Designing an antibody Fv against UPF0102 protein Ppro_1186

Bacterial target sequence: MKRPGDGRQESPSSTARPDNRNTGSRGEEIATSFLGQQGYRILERNFRCKGGELDIVARAPGERSLVFVEVKTRRDRSYGPPQLAVTPFKQRQISKAALTWLSRNHLHDSQARFDVIAILLEDGGRHSIEHIVNAFELAY

Starting heavy chain (HC) and light chain (LC), each numbered sequentially: VH: DVQLQESGPGLVKPSQSLSLTCSVTGYSISEVDPWNWIRQFPGNKLEWMGYIVLGIVTRYNPSLKNRVSITRDTSKNQFFLKLNSVTAEDTARYYCTRIDDDASYWGQGTLVTVSA VL: DIVMTQSQKFMSTSVGDRVSITCKASQNDAEDLAWYQQKPGQSPKLLIYSATNRYTGVPDRFTGSGSGTDFTLTINNMKSEDLADYFCQQRGSRTLTFGAGTKLELK

In silico complex, binder last:
Amino acid sequence: MKRPGDGRQESPSSTARPDNRNTGSRGEEIATSFLGQQGYRILERNFRCKGGELDIVARAPGERSLVFVEVKTRRDRSYGPPQLAVTPFKQRQISKAALTWLSRNHLHDSQARFDVIAILLEDGGRHSIEHIVNAFELAY
Amino acid sequence: DVQLQESGPGLVKPSQSLSLTCSVTGYSISEVDPWNWIRQFPGNKLEWMGYIVLGIVTRYNPSLKNRVSITRDTSKNQFFLKLNSVTAEDTARYYCTRIDDDASYWGQGTLVTVSA
Amino acid sequence: DIVMTQSQKFMSTSVGDRVSITCKASQNDAEDLAWYQQKPGQSPKLLIYSATNRYTGVPDRFTGSGSGTDFTLTINNMKSEDLADYFCQQRGSRTLTFGAGTKLELK
Repeated sequence: MKRPGDGRQESPSSTARPDNRNTGSRGEEIATSFLGQQGYRILERNFRCKGGELDIVARAPGERSLVFVEVKTRRDRSYGPPQLAVTPFKQRQISKAALTWLSRNHLHDSQARFDVIAILLEDGGRHSIEHIVNAFELAY
Repeated sequence: DVQLQESGPGLVKPSQSLSLTCSVTGYSISEVDPWNWIRQFPGNKLEWMGYIVLGIVTRYNPSLKNRVSITRDTSKNQFFLKLNSVTAEDTARYYCTRIDDDASYWGQGTLVTVSA
Repeated sequence: DIVMTQSQKFMSTSVGDRVSITCKASQNDAEDLAWYQQKPGQSPKLLIYSATNRYTGVPDRFTGSGSGTDFTLTINNMKSEDLADYFCQQRGSRTLTFGAGTKLELK
């Protein structure tokens, strides 16, 4: 005899969209679209583990290399281009998450690299994109 | 919570290999953290020897000139140090550690003497 | 190779004093600096991480300061239980490097 349901409680219906956080989410959507247009295959977004997180996991065109992408987004035009450097602490966080992802997917022997996509959101809904290939090496 | 304990022979002859075991309780070594070996010489100088992460990545102190290897056995929740071609200069107290960004866990250390 | 230099091997002090122990990194990208305390017969214990953050349970008389290549551990109102060896340690991207240590002793 089949059991009714699985005993799960429905979560309360609530809005998960904070009013003032659209910049980062929009930046990640732009980066994802850009990578798709460049022939990358998106494997995962917003992966989290203890001590680390990954914005985008993708496979480069031709499916040889895994690419872990950090997305940096800004709106403020009083500064120059978005900061491209990733701090050593952040590199370690991204590296922990990358190693965790590779382990869970049994891809230890795959070639991998770390990229940065910098996005500047401009007036009129325009944006500019800079893709820095191989922006840093595995911090471990 | 996390406890580490070193074990192995306290006396090793020159030119032989030093082998140590770190037994970990209260936490799984299968987690992403770096698991390190660090030694302390007479005179108190500390030297990092290397670490292992997830069984995928190992990094070693270049000063050890490829004499060192670190491995693990997740079924026993243990990781291991092997140091080849030892001399009297390798006499030290050997610690196993887990070092996080905001925390640090050390064993008691075990004294290893290299002597004929 | 990053070299961590603690220029004072020994420091003489008295209970109640303010003591400053320095550490200099050979490269200007050492941002994840830690300080350890070690008493005789014990393993090193973490005091400060990320240059300025006190580890859980560390008394507030211990403060870390500095950035770039120059770092300081300060003990305000030194107590007899603070007599120990103190090591700085850089937690770099792929290596760990320790200073040679500073021994704090009574005058």

All structures and binding effects described here come from prediction rather than measurement.

Q: Does R to H at LC position 91 make the starting design a better predicted binder?

A: No, it is about the same. In CDR-L3, LC R91 only grazes target R92, whereas histidine packs against it. The closer contact brings no clear benefit, and the starting sequence remains the working design.

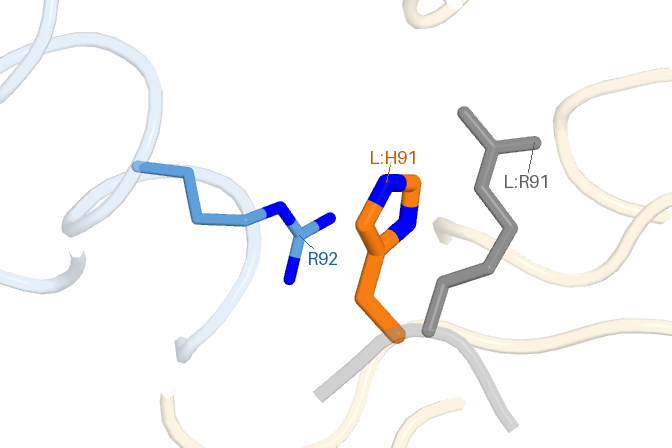
R to H at LC position 91 beside target R92, with the old side chain gray, the new one orange and the target blue. Dashes in these pictures mark polar contacts in a single prediction; the text counts only contacts that most of the models share.

Q: Do Y to R at HC position 51 and E to R at LC position 31 together raise predicted affinity?

A: No, they reduce it. HC Y51 in CDR-H2 packs against target Y140, which arginine hardly reaches, and HC V57 and R59 also stop packing there. LC position 31 in CDR-L1 stays at the fringe of target F89. Looser packing around Y140 may be the cause, though the mutations are not tested separately. Both are dropped.

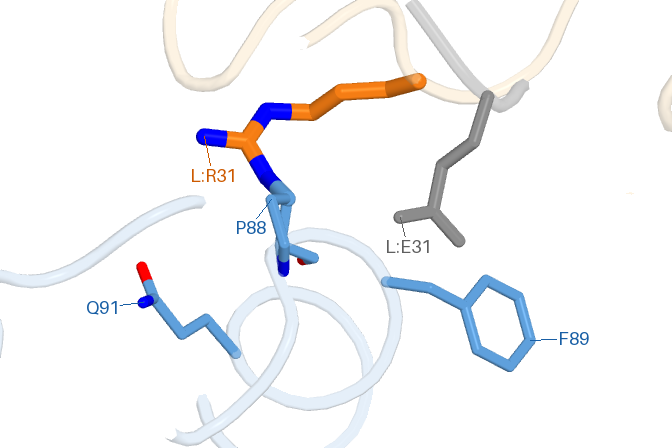
E to R at LC position 31 with target P88, F89 and Q91, the old binder overlaid on the new pose.

Q: Where does S to F at LC position 93 stand against the working design in predicted binding?

A: Ahead of it. The small serine in CDR-L3 only brushes target A139 and Y140, while phenylalanine packs against target E137. HC V57 loses its contact with Y140, and HC R98 moves away from the similarly charged target K50. The ring probably helps by covering surface that serine cannot reach. LC F93 joins the working design.

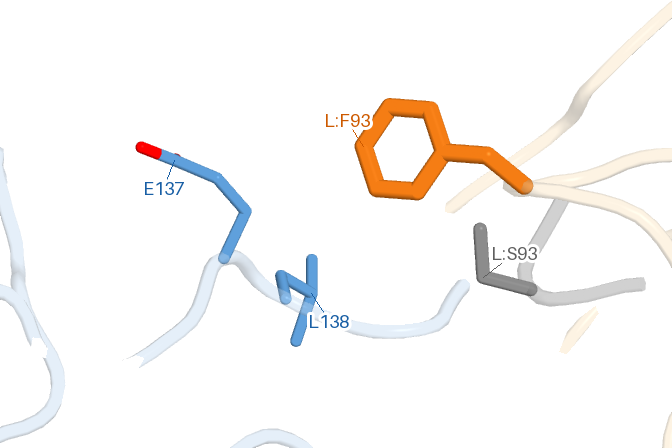
S to F at LC position 93 with target E137 and L138, the old binder overlaid on the new pose.

Q: Is R to H at HC position 59, with A to D at LC position 30, a predicted upgrade?

A: No, it is a downgrade. Histidine in CDR-H2 keeps the arginine's packing and backbone hydrogen bond with target Y140. LC position 30, previously without steady contact, now packs against target T87 and P88. HC V32 and L54 gain packing too, although HC V53 leaves Y140. These contacts do not readily explain the decline, and neither mutation is kept.

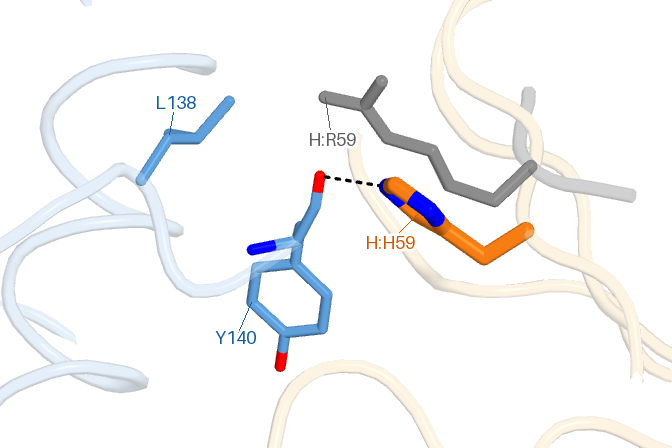
R to H at HC position 59 with target L138 and Y140.

Q: Does I to L at HC position 56 make a better binder in the model?

A: No, it makes little difference. This CDR-H2 residue keeps its contact with target H108 and trades target S103 for L99. The two hydrophobic side chains are the same size and seem to serve equally well. HC I56 stays.

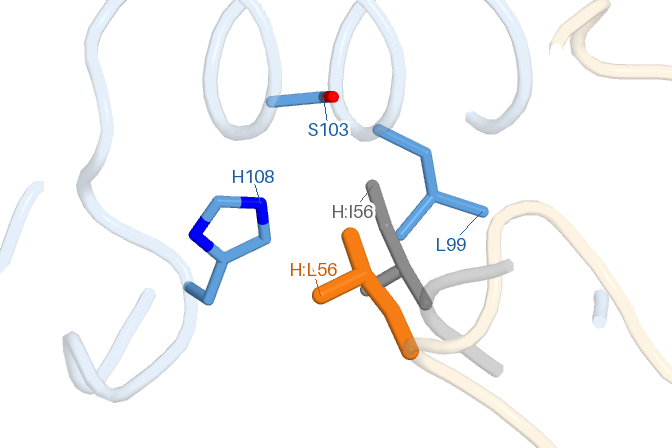
I to L at HC position 56 with target L99, S103 and H108.

Q: Is a gain in affinity expected from R to Y at HC position 59 plus R to L at LC position 91?

A: No, predicted affinity falls sharply. Beforehand, HC R59 packs against target Y140 and hydrogen-bonds to its backbone, while LC R91 rests against target R92. The variant cannot be placed reliably on the target, so its contacts are unknown and neither mutation can be singled out. Both arginines stay.

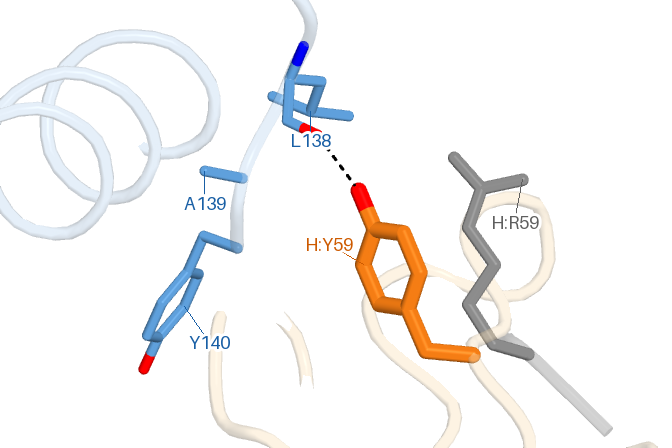
R to Y at HC position 59 with target L138, A139 and Y140.

Q: How does D to N at LC position 32 compare with the working design in modelled binding?

A: They are roughly level. The salt bridge from this CDR-L1 aspartate to target R92 becomes a hydrogen bond from neutral asparagine. A polar partner appears sufficient here, even without the charge. LC D32 is retained.

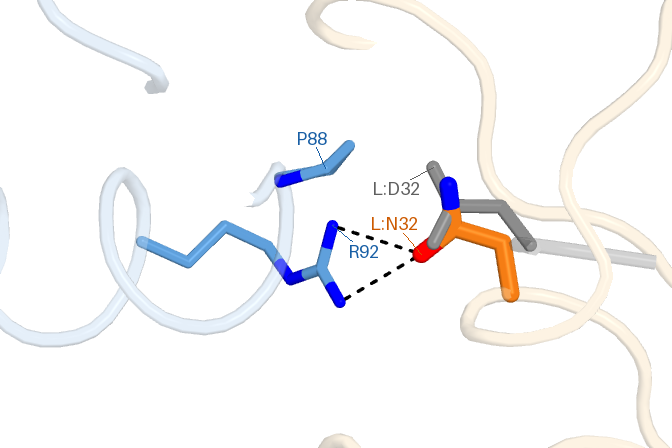
D to N at LC position 32 with target P88 and R92.

Q: Are P to H at HC position 34 and V to M at HC position 57 an upgrade for predicted binding?

A: No, they are a large downgrade. Position 34 in CDR-H1 still packs against target Y140, and position 57 in CDR-H2 against target L99. However, HC Y51 loses its packing on Y140, HC R59 its hydrogen bond to that residue's backbone, and HC I56 its contact with target H108. One or both larger side chains may displace their neighbors, despite extra packing by HC V32. The pair is discarded.

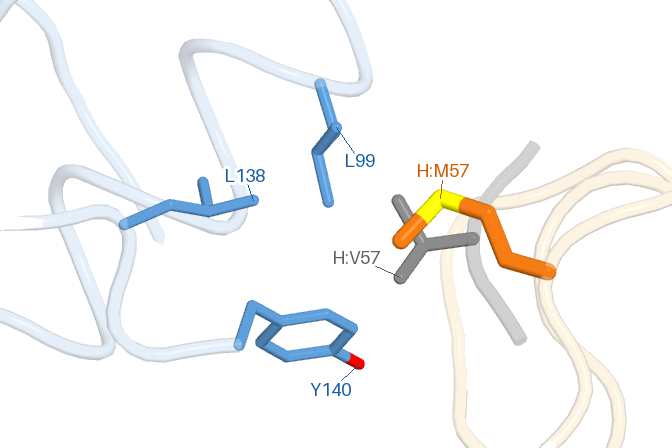
V to M at HC position 57 with target L99, L138 and Y140.

Q: Does R to G at LC position 94 produce a better predicted binder?

A: No, a much worse one. This CDR-L3 arginine hydrogen-bonds to the backbone of target L138 and packs against Y140, while glycine only skims A139. The binder shifts, and other contacts go too, including LC F93 with target E137 and the hydrogen bond from HC R59 to Y140. The long, hydrogen-bonding side chain seems to anchor the pose, and it stays.

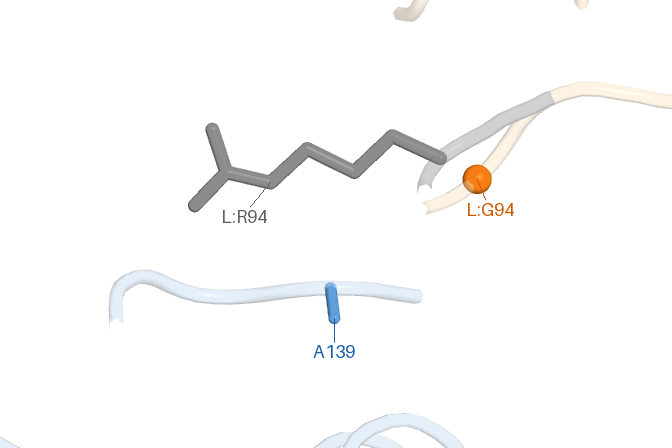
R to G at LC position 94 with target A139, the old binder overlaid on the new pose.

Q: Do V to L at HC position 32 and R to S at LC position 94 improve computed affinity?

A: No, it drops steeply. HC V32 in CDR-H1 ordinarily packs against target K96, and LC R94 holds L138 and Y140, but the variant has no dependable pose. Given the glycine result, losing the arginine is a plausible cause, although the leucine may contribute. Neither is carried forward.

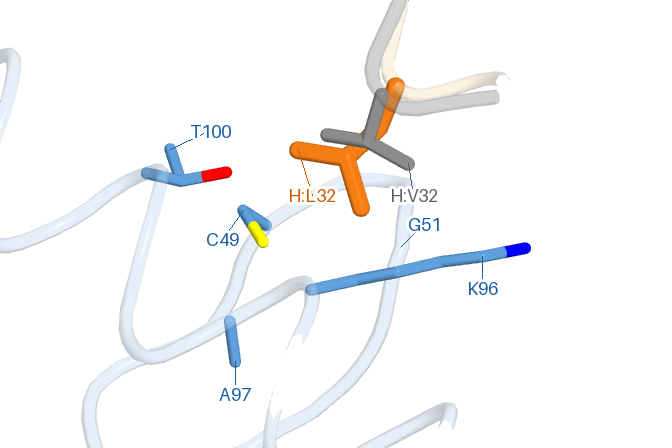
V to L at HC position 32 with target K96, A97 and T100, the variant overlaid on the earlier pose.

Q: Where does L to Y at HC position 54 place the binder in predicted binding?

A: Behind the working design. Leucine in CDR-H2 packs against target L99, whereas tyrosine packs against and hydrogen-bonds to target S103. HC V32 picks up L99, but HC R98 nears the positive target K50. The new hydrogen bond apparently does not repay the lost contact between leucines. HC L54 stays.

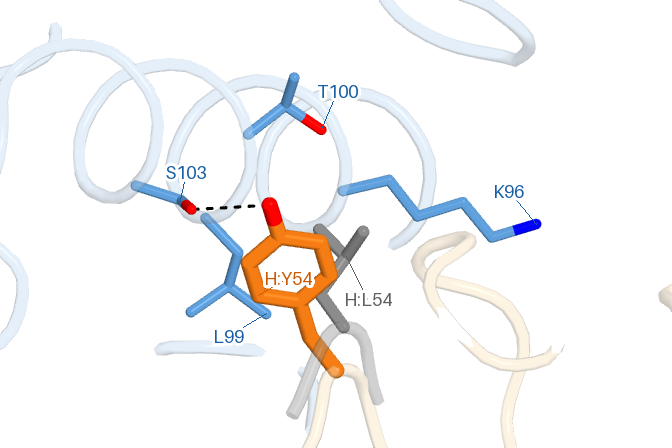
L to Y at HC position 54 with target K96, L99, T100 and S103.

Q: Is V to A at HC position 32, with R to K at LC position 91, a predicted upgrade?

A: No, it is a sideways move. Alanine still packs against target K96. Lysine gives up the arginine's packing on target R92 but leaves a positive charge beside it. Both sites seem to tolerate modest trimming, and the working design is unchanged.

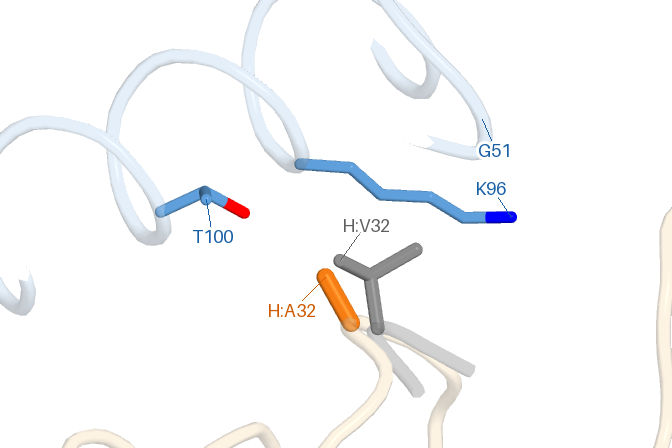
V to A at HC position 32 with target G51, K96 and T100.

Q: Do A to Y at HC position 103 and L to I at LC position 96 make a better predicted binder?

A: Yes, they do. Neither original residue steadily touches the target. Afterward, the tyrosine in CDR-H3 just reaches target K96, and the isoleucine in CDR-L3 remains out of contact. Nearby, HC D100 gains a salt bridge with K96 and a hydrogen bond to target Y140, although HC R98 again approaches K50. The benefit may be indirect, through better placement of D100, and cannot be assigned to either mutation alone. Both enter the working design.

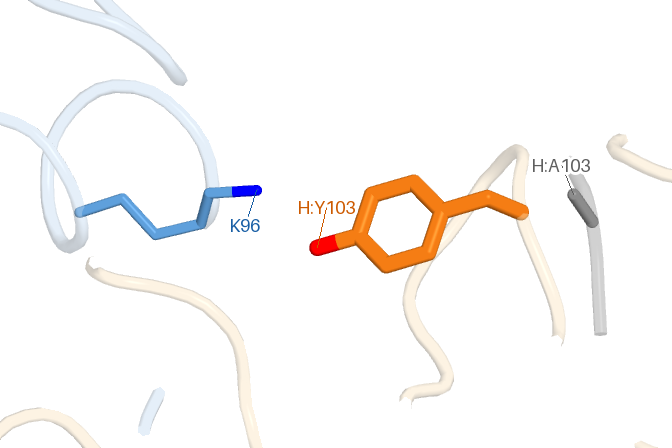
A to Y at HC position 103 with target K96.

Q: Is affinity predicted to rise with V to P at HC position 32 and Y to V at HC position 51?

A: No, it is predicted to fall a long way. Position 32 exchanges target K96 for K50, and the short valine at 51 no longer holds target Y140. New packing by HC L54, I56 and V57 does not compensate. The missing ring may matter, as may proline's constraint on the CDR-H1 backbone. Both mutations are set aside.

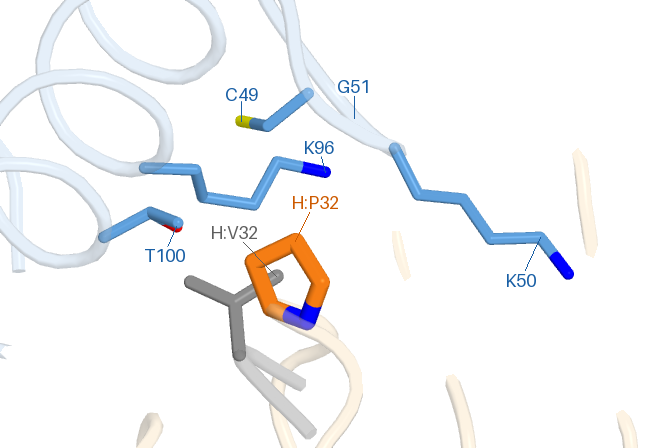
V to P at HC position 32 with target K50, K96 and T100.

Q: Where does Y to F at HC position 51, with D to H at HC position 101, stand in predicted binding?

A: Far behind the working design. Phenylalanine preserves the packing on target Y140. Histidine in CDR-H3 still meets target F89 but loses the aspartate's salt bridge and packing with R92. HC V32 also leaves target K96 and LC F93 leaves E137, while HC Y103 gains a hydrogen bond to K96. The lost salt bridge is a likely contributor, though this step cannot exclude a role for the missing tyrosine hydroxyl. Neither mutation is kept.

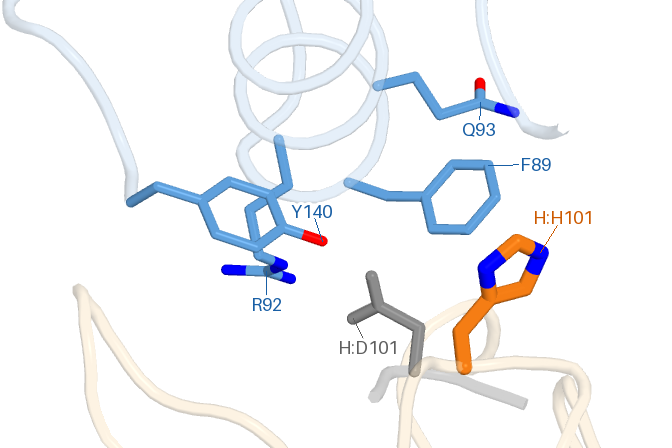
D to H at HC position 101 with target F89, R92, Q93 and Y140.

The best design overall carries S to F at LC position 93, L to I at LC position 96 and A to Y at HC position 103. It has a confidently modelled interface and is predicted to bind far better than the starting design.

Final sequences: VH: DVQLQESGPGLVKPSQSLSLTCSVTGYSISEVDPWNWIRQFPGNKLEWMGYIVLGIVTRYNPSLKNRVSITRDTSKNQFFLKLNSVTAEDTARYYCTRIDDDYSYWGQGTLVTVSA VL: DIVMTQSQKFMSTSVGDRVSITCKASQNDAEDLAWYQQKPGQSPKLLIYSATNRYTGVPDRFTGSGSGTDFTLTINNMKSEDLADYFCQQRGFRTITFGAGTKLELK

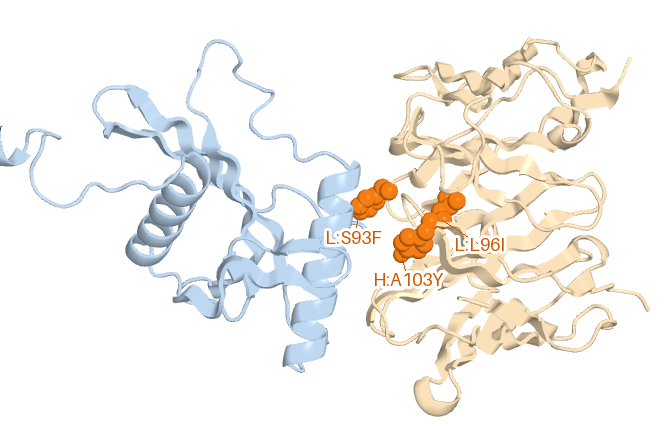
The final complex, with the target pale blue, the binder pale orange and side chains that differ from the start as orange spheres.

The predictions favor a binder that encloses the target loop from E137 to Y140. HC P34, Y51 and V53 pack around Y140, arginines at HC 59 and LC 94 add packing and hydrogen bonds to the loop's backbone, and an aromatic ring at LC 93 covers E137. Aliphatic side chains at HC 54, 56 and 57 suit target L99 and H108. Aspartates at HC 100 and 101 pair with target K96 and R92, the former in the presence of HC Y103 and LC I96. LC 32 needs only a polar partner for R92, and LC 91 accepts arginine, histidine or lysine.

The clearest things to avoid, according to the predictions, are removing the arginine at LC 94 and placing tyrosine at HC 54. Replacing HC Y51, R59 or D101, enlarging HC 34 and 57, or putting leucine or proline at HC 32 also looks unfavorable, though that evidence comes only from paired mutations.